Side-chain replacements in an antibody Fv against a WGR domain-containing protein

The target was a WGR domain-containing protein from a Candidatus Competibacteraceae bacterium.

Target sequence: MNQEVQPWVRLRWEKSTRHYEACLHPDLWGEWMLTVGWGRRGTRLGQMRDRPCASYAEGAARLAAVGKRRAQRGYRTVPGC

Starting Fv, numbered sequentially along its heavy (H:) and light (L:) chains, with target residues left unprefixed below: VH: EVQLQQSGVELVRAGSSVKMSCKASGYSVNVLGINWVKQRPGQGLEWIGYNFELVGLTTYNEKFKGKTTLTVDKSSNTAYMQLRSLTSEDSAVYFCARSRPNVNLGTLAYWGQGTTLTVSS VL: DIQMTQIPSSLSASLGDRVSISCRASQDISNYLNWYQQKPDGTIKLLIYFASKLFSGVPSRFSGSGSGTDYSLTISNLEQEDIATYFCQQTKEYPLTFGGGTKLEIK

Structure prediction before any mutation:
């Protein structure tokens, strides 16, 4: 079994005129962060929130939970940028 | 080096089910997920669905919902696609494919060699 | 769903020629457009992504262009190994969709 490659993961969901994004990435100090942003599609208007994660695995689990909640709220996933 | 190695030729009867495999090497089957694509003889490509097990994301083309189930076995580093209630319309070559970092999730950078399915009546 | 229309369906050309293949989307796909090559043995490789970016290891005689709904793949200085079927694909939204393909033969 390979030691896991830990790539950045960017997921995006859309509903009507709104979007929601989540990115699991390292910060400047190498700590895993989950950055969540939302707003209107096609504008720079919106909100962002950062949450440090204890590990990549915790970050991935929280990202999965975000996706589940977006689906419950009627968002659809898109391939992203 | 990333490789996706698919199971071999399948000849099955109509009405039955088949489960074909896509074994990853070089990277975990979790990383960036696995897409599945259908190609009927002499025809184009149809995207079936995408399973990104690490983040619990599964997305199916509506045409294949109910027909297909996409799963992953992390211990064997293998993705699976099950097709059920087979008909002659399911006779095709089936590819698995995956993205890479720094391109979007729909960009299929690495492809398996394909599994040929023939459904007989 | 975004429909992809690819023209021509087949193409015959000579070694050394320059050819172009057209791909049109039913709506704006904002350069989320890829090109793939399928060799006669069935193997598939990515050539171009994001409309114009050359994938690693692909010869520079392959180039992509376009924007909005209209895109093209150009192959300069055709070689024997370029005998293949070429597919475009949009990645703007799910379901991912492909063009019908262009079969290239060398005469």

All structures and outcomes here were computer predictions, and none was a laboratory measurement.

1. The variant with H:Y27P in CDR-H1 and L:L96I in CDR-L3 came out behind the starting design in the prediction. The tyrosine had rested against V5, whereas proline made no lasting contact, and H:V31 also left P7. L:I96 only grazed P79, as leucine had. A loosened CDR-H1 may explain the setback.

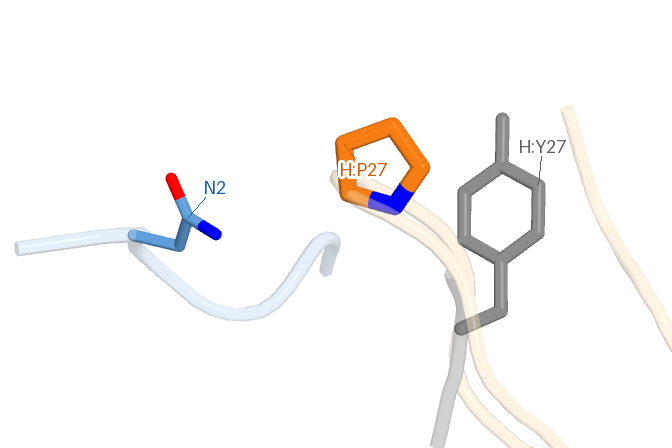
H:Y27P near target N2, with the old binder overlaid on the new pose, the old side chain gray, the new one orange and the target blue. Each close-up shows one of several predicted models, with close polar atoms joined by dashes; some don't hold up in repeat predictions, and the text doesn't count them.

2. H:S28I and H:L32Y, both in CDR-H1, came out ahead. Serine had made no stable contact, but isoleucine lay against V5 and formed a main-chain hydrogen bond with E4. Tyrosine kept leucine's packing on P7 and added a hydrogen bond to the Q3 backbone, while H:R98 gained a salt bridge to E4. The pair probably secured the target's N-terminal loop, and both entered the working design.

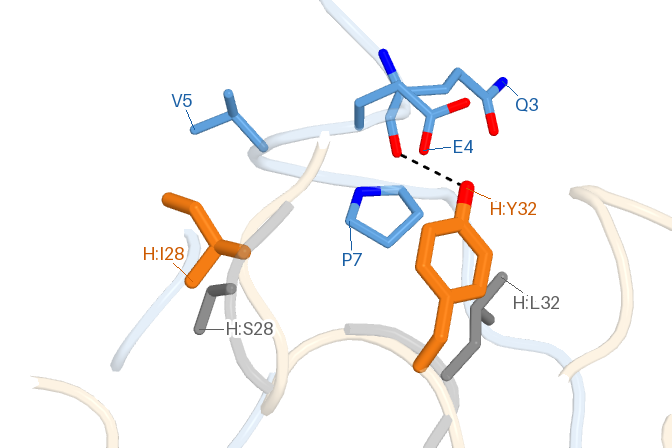
H:L32Y and H:S28I with target Q3, E4, V5 and P7.

3. Combining H:F52L in CDR-H2 with L:K92L and L:Y94W in CDR-L3 left the prediction about level. The smaller H:L52 largely withdrew from V9 and L11. L:K92L removed a positive charge near R41, and tryptophan retained tyrosine's packing on V78 and P79 while hydrogen bonding to T77. Gains and losses may have cancelled, and the working design stayed as it was.

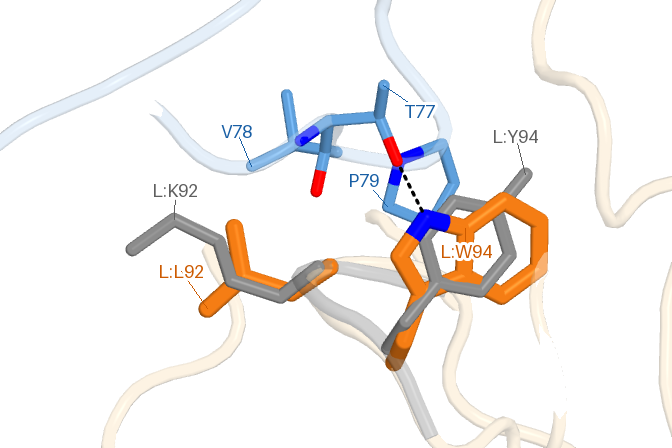
L:Y94W and L:K92L with target T77, V78 and P79.

4. H:V31T in CDR-H1, H:L105E in CDR-H3 and L:E93S in CDR-L3 finished roughly even with the working design and were not kept. Threonine, shaped like valine, still met P7, and L:93 remained peripheral. Glutamate gave up leucine's packing and backbone bond with P79. A new hydrogen bond from H:N102 to the W8 backbone may have compensated.

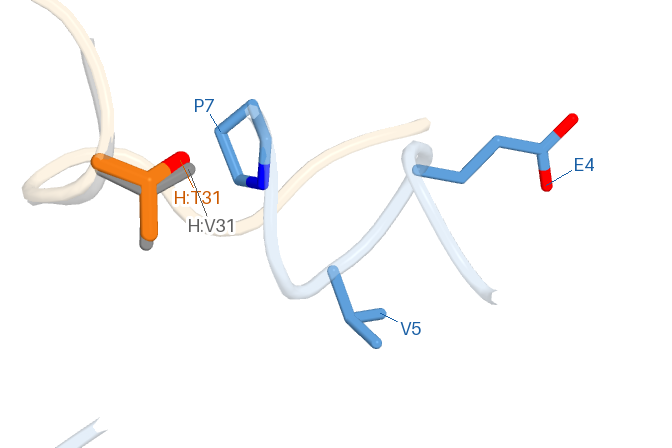
H:V31T with target E4, V5 and P7.

5. The single replacement H:L105H in CDR-H3 came out ahead in the prediction. Histidine preserved both the packing and the backbone bond with P79, reached L11 and hydrogen bonded to the R10 backbone. L:L96 also settled against P79. A ring that can both pack and hydrogen bond seemed well suited to bridging the target's strand and C-terminal loop. This variant became the working design.

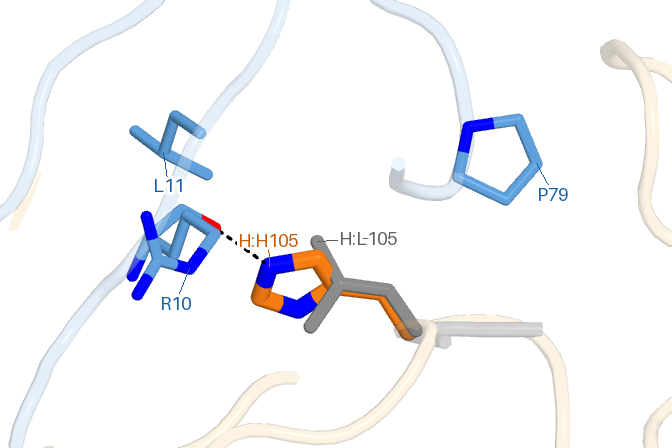
H:L105H with target R10, L11 and P79.

6. With H:P101E and H:G106S in CDR-H3, the variant fell far behind. Proline had packed against Q3, but glutamate found no steady partner, and serine only brushed P79, like glycine before it. H:I28 lost V5 and its backbone bond with E4. Proline and glycine strongly influence backbone shape, so replacing them may have distorted the loop, despite new contacts with V9 and R10.

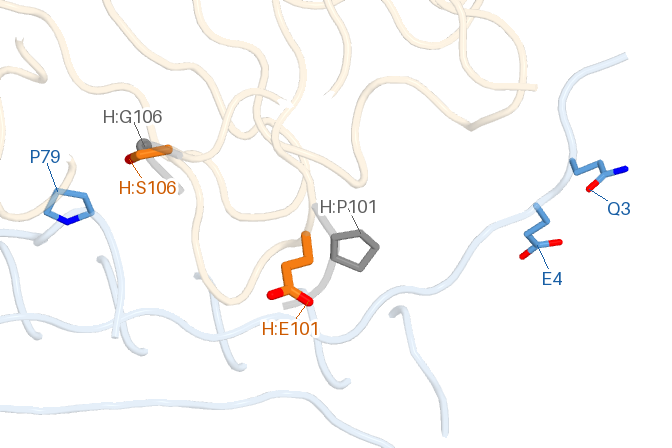
H:G106S and H:P101E with target Q3, E4 and P79.

7. H:Y27F, H:L57I and H:N102D, one in each heavy-chain CDR, came out behind. Phenylalanine scarcely reached E4, where tyrosine now packed, and H:I57 met L11 instead of T77. Aspartate lay against W8 as asparagine had. H:F52 lost L11, and H:P101 shifted from Q3 to P7 and R10. Even conservative replacements rearranged the interface, with no single one clearly responsible.

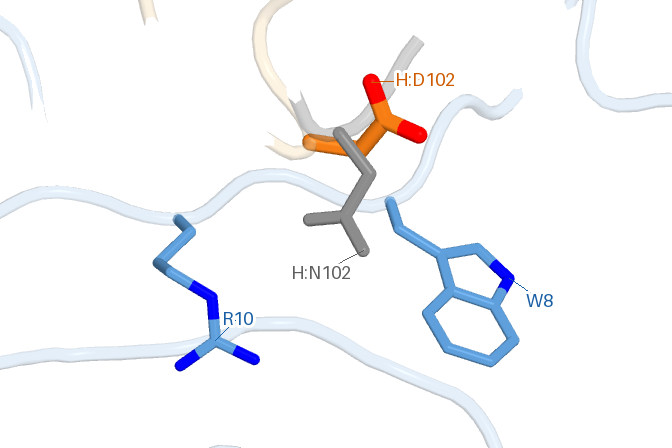
H:N102D with target W8 and R10.

8. The prediction placed H:G26A in CDR-H1, with H:L54F and H:L57F in CDR-H2, far behind. H:G26 had only skimmed E4, while H:L54 had fitted against the helix at Y56 and A60 and H:L57 against T77. The variant's binding arrangement was too uncertain to assign new contacts. The larger rings may have crowded surfaces that accommodated leucine.

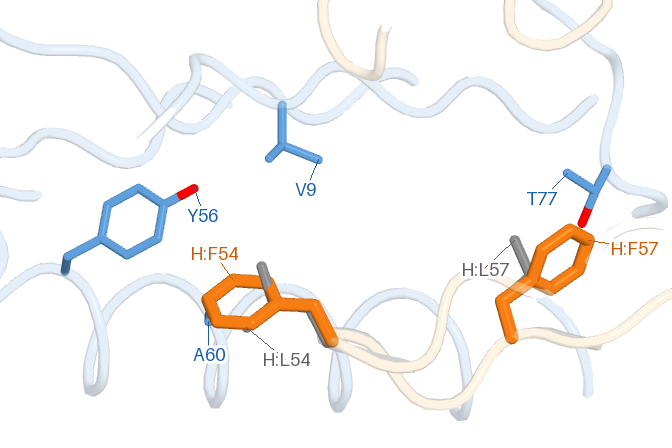
H:L54F and H:L57F with target V9, Y56, A60 and T77.

9. H:V31F in CDR-H1 and H:V55H in CDR-H2 also trailed by a wide margin. Phenylalanine extended from valine's P7 site to Q6 and Y56. Histidine kept L63, left A64 and added V9, L11 and A60. Meanwhile H:Y27 and H:I28 lost their hold on E4 and V5. Broader contact was no advantage here, perhaps because the rings displaced neighbors or put a polar group in a hydrophobic patch.

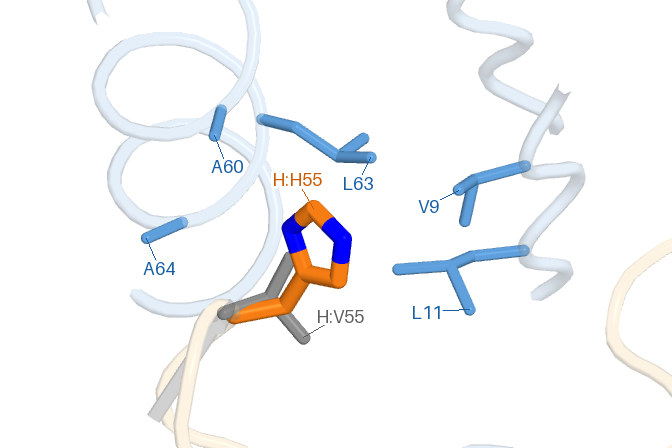
H:V55H with target V9, L11, A60, L63 and A64.

10. A variant carrying H:L54Y in CDR-H2, H:R98M in CDR-H3 and L:Y94H in CDR-L3 came out far behind, with no reliable placement on the target. Methionine could not reproduce arginine's salt bridge to E4. The other replacements put a bulkier residue at the Y56 and A60 site and a smaller ring at the site spanning T77 to P79. Any of these could have contributed.

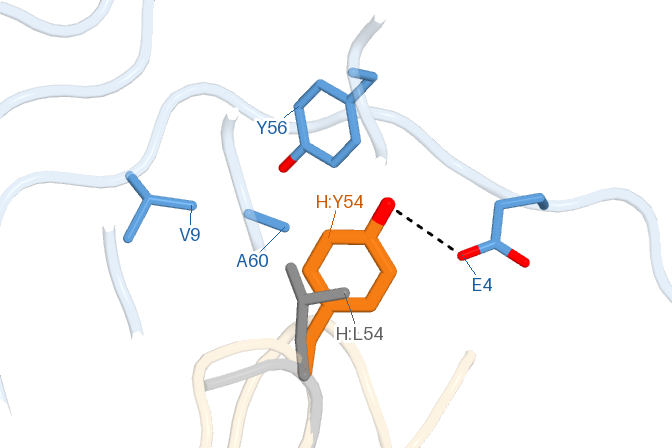
H:L54Y with target E4, V9, Y56 and A60.

11. L:E93I and L:Y94L in CDR-L3 ended far behind in the prediction, and the complex could not be modelled with confidence. The glutamate had hardly touched P79, whereas the tyrosine had covered T77, V78 and P79. Losing that broad aromatic face was the likelier cause, although isoleucine's effect was not separated.

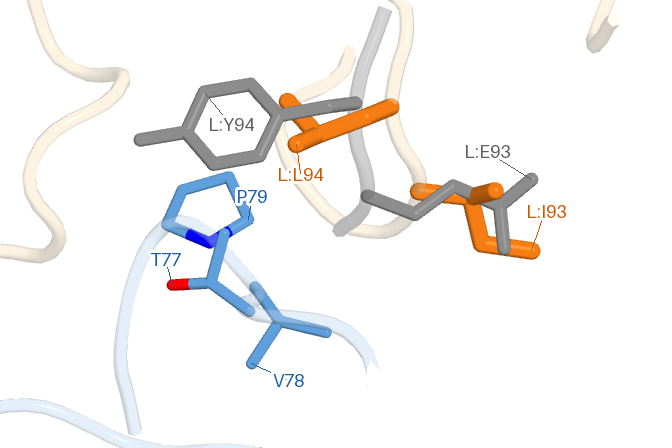
L:Y94L and L:E93I overlaid on the earlier design's pose, with target T77, V78 and P79.

12. H:Y27D and H:V31I in CDR-H1, together with L:Y94L, came out far behind as well, leaving the new contacts uncertain. Aspartate replaced a ring that had packed on E4 and could have repelled that acidic residue, while isoleucine added bulk at the P7 site. The repeated decline with L:Y94L supported the idea that leucine was a poor substitute for tyrosine.

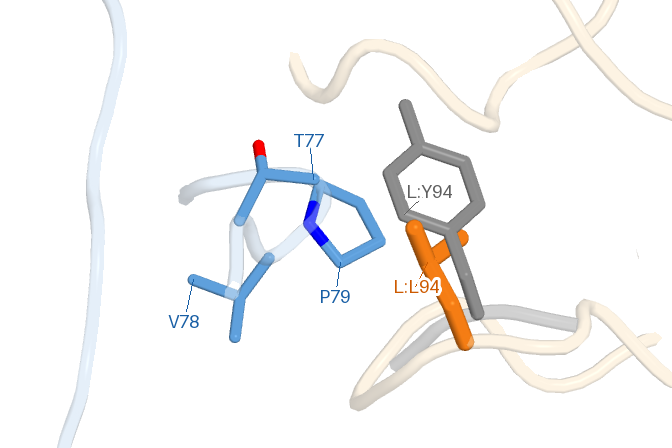
L:Y94L with target T77, V78 and P79.

13. H:T59E in CDR-H2 and H:H105Y in CDR-H3 produced essentially a tie. Glutamate hydrogen bonded to T77, which threonine had only grazed. Tyrosine lay against P79 and G80 but lacked histidine's hydrogen bonds and its reach to L11. One replacement may have offset the other, and the working design kept its threonine and histidine.

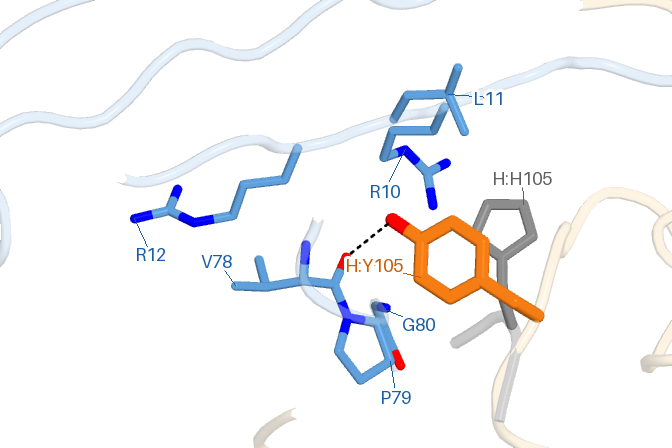
H:H105Y with target R10, L11, R12, V78, P79 and G80.

14. H:G56E in CDR-H2, with H:R100L and H:V103E in CDR-H3, came out ahead in the prediction. None of the old residues had held a steady contact. H:E56 packed on A64 and formed a salt bridge with K68. H:E103 paired with R10, packed on W8 and C81, and made a backbone bond with C81, while H:L100 remained out of contact. Nearby, H:N102 gained hydrogen bonds to W8 and R10. Charge complementarity probably outweighed the CDR-H1 contacts lost at E4 and V5, and all three replacements joined the working design.

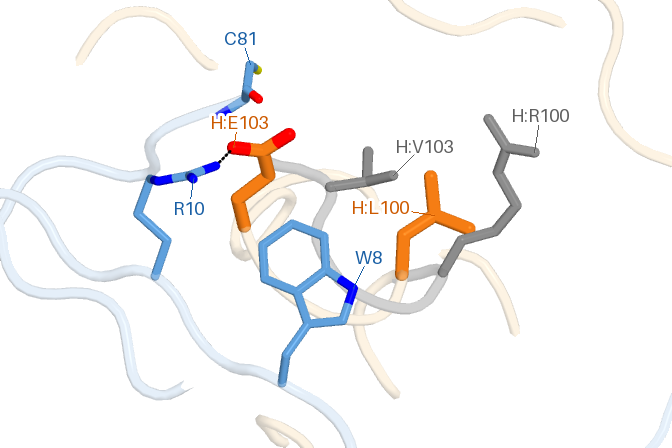
H:V103E and H:R100L with target W8, R10 and C81.

15. H:Y32H in CDR-H1, H:Y110S in CDR-H3 and L:Y94T in CDR-L3 put the variant far behind, without a dependable model of the complex. H:Y110 had been marginal near Q3, but H:Y32 had hydrogen bonded to Q3 and packed on P7, and L:Y94 had covered T77 to P79. The shorter side chains may have released both ends of the target chain.

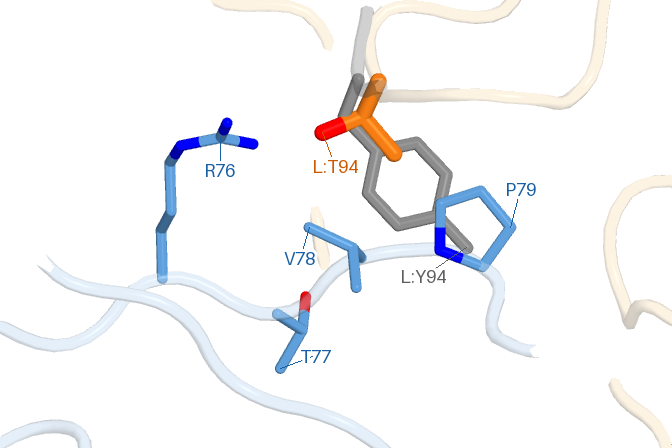
L:Y94T with target R76, T77, V78 and P79.

16. H:Y32I and L:Y94A came out far behind in the prediction, again with an uncertain binding arrangement. Isoleucine had no hydroxyl to offer Q3, and alanine had little surface to lay across T77 to P79. The result suggested that at least one of these tyrosines was an anchor.

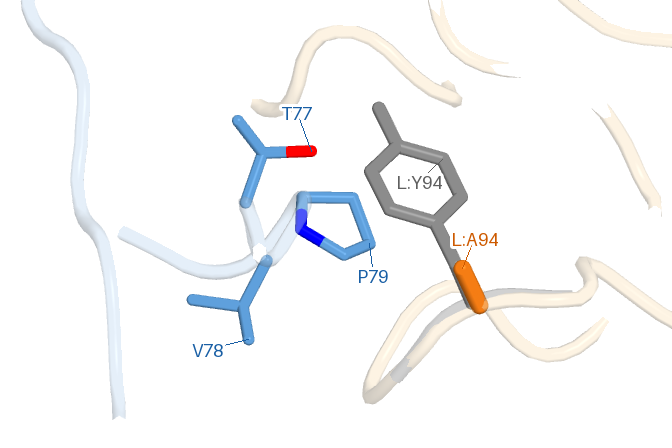
L:Y94A with target T77, V78 and P79.

The best design was variant 14, which came out far ahead of the start and had a confidently predicted interface. It carried H:S28I, H:L32Y, H:G56E, H:R100L, H:V103E and H:L105H, with the light chain unchanged.

Final sequence: VH: EVQLQQSGVELVRAGSSVKMSCKASGYIVNVYGINWVKQRPGQGLEWIGYNFELVELTTYNEKFKGKTTLTVDKSSNTAYMQLRSLTSEDSAVYFCARSLPNENHGTLAYWGQGTTLTVSS VL: DIQMTQIPSSLSASLGDRVSISCRASQDISNYLNWYQQKPDGTIKLLIYFASKLFSGVPSRFSGSGSGTDYSLTISNLEQEDIATYFCQQTKEYPLTFGGGTKLEIK

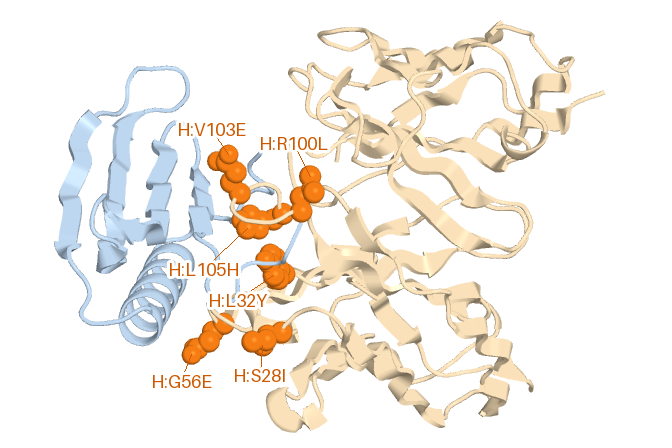
The whole final complex, with the target pale blue, the binder pale orange and the side chains that differ from the start as orange spheres.

Against this target, the predictions favored a binder that held both terminal loops and the strand and helix between them. They favored tyrosine at H:32 for Q3 and P7, and a large aromatic at L:94 for T77 to P79, where tryptophan also appeared tolerable. The strand and helix suited the hydrophobic set of H:F52, H:L54 and H:V55, with H:L57 beside T77. Glutamates at H:56 and H:103 matched K68 and R10, and H:N102 supplied hydrogen bonds to W8 and R10. Histidine at H:105, linking R10 and L11 to P79, was the only replacement shown to help on its own.

The changes to avoid were all tested in combinations, so their individual costs remained uncertain. The predictions disfavored variants that shrank L:Y94 or H:Y32, replaced H:Y27, put rings at H:31, H:54, H:55 or H:57, or changed H:P101 and H:G106 together.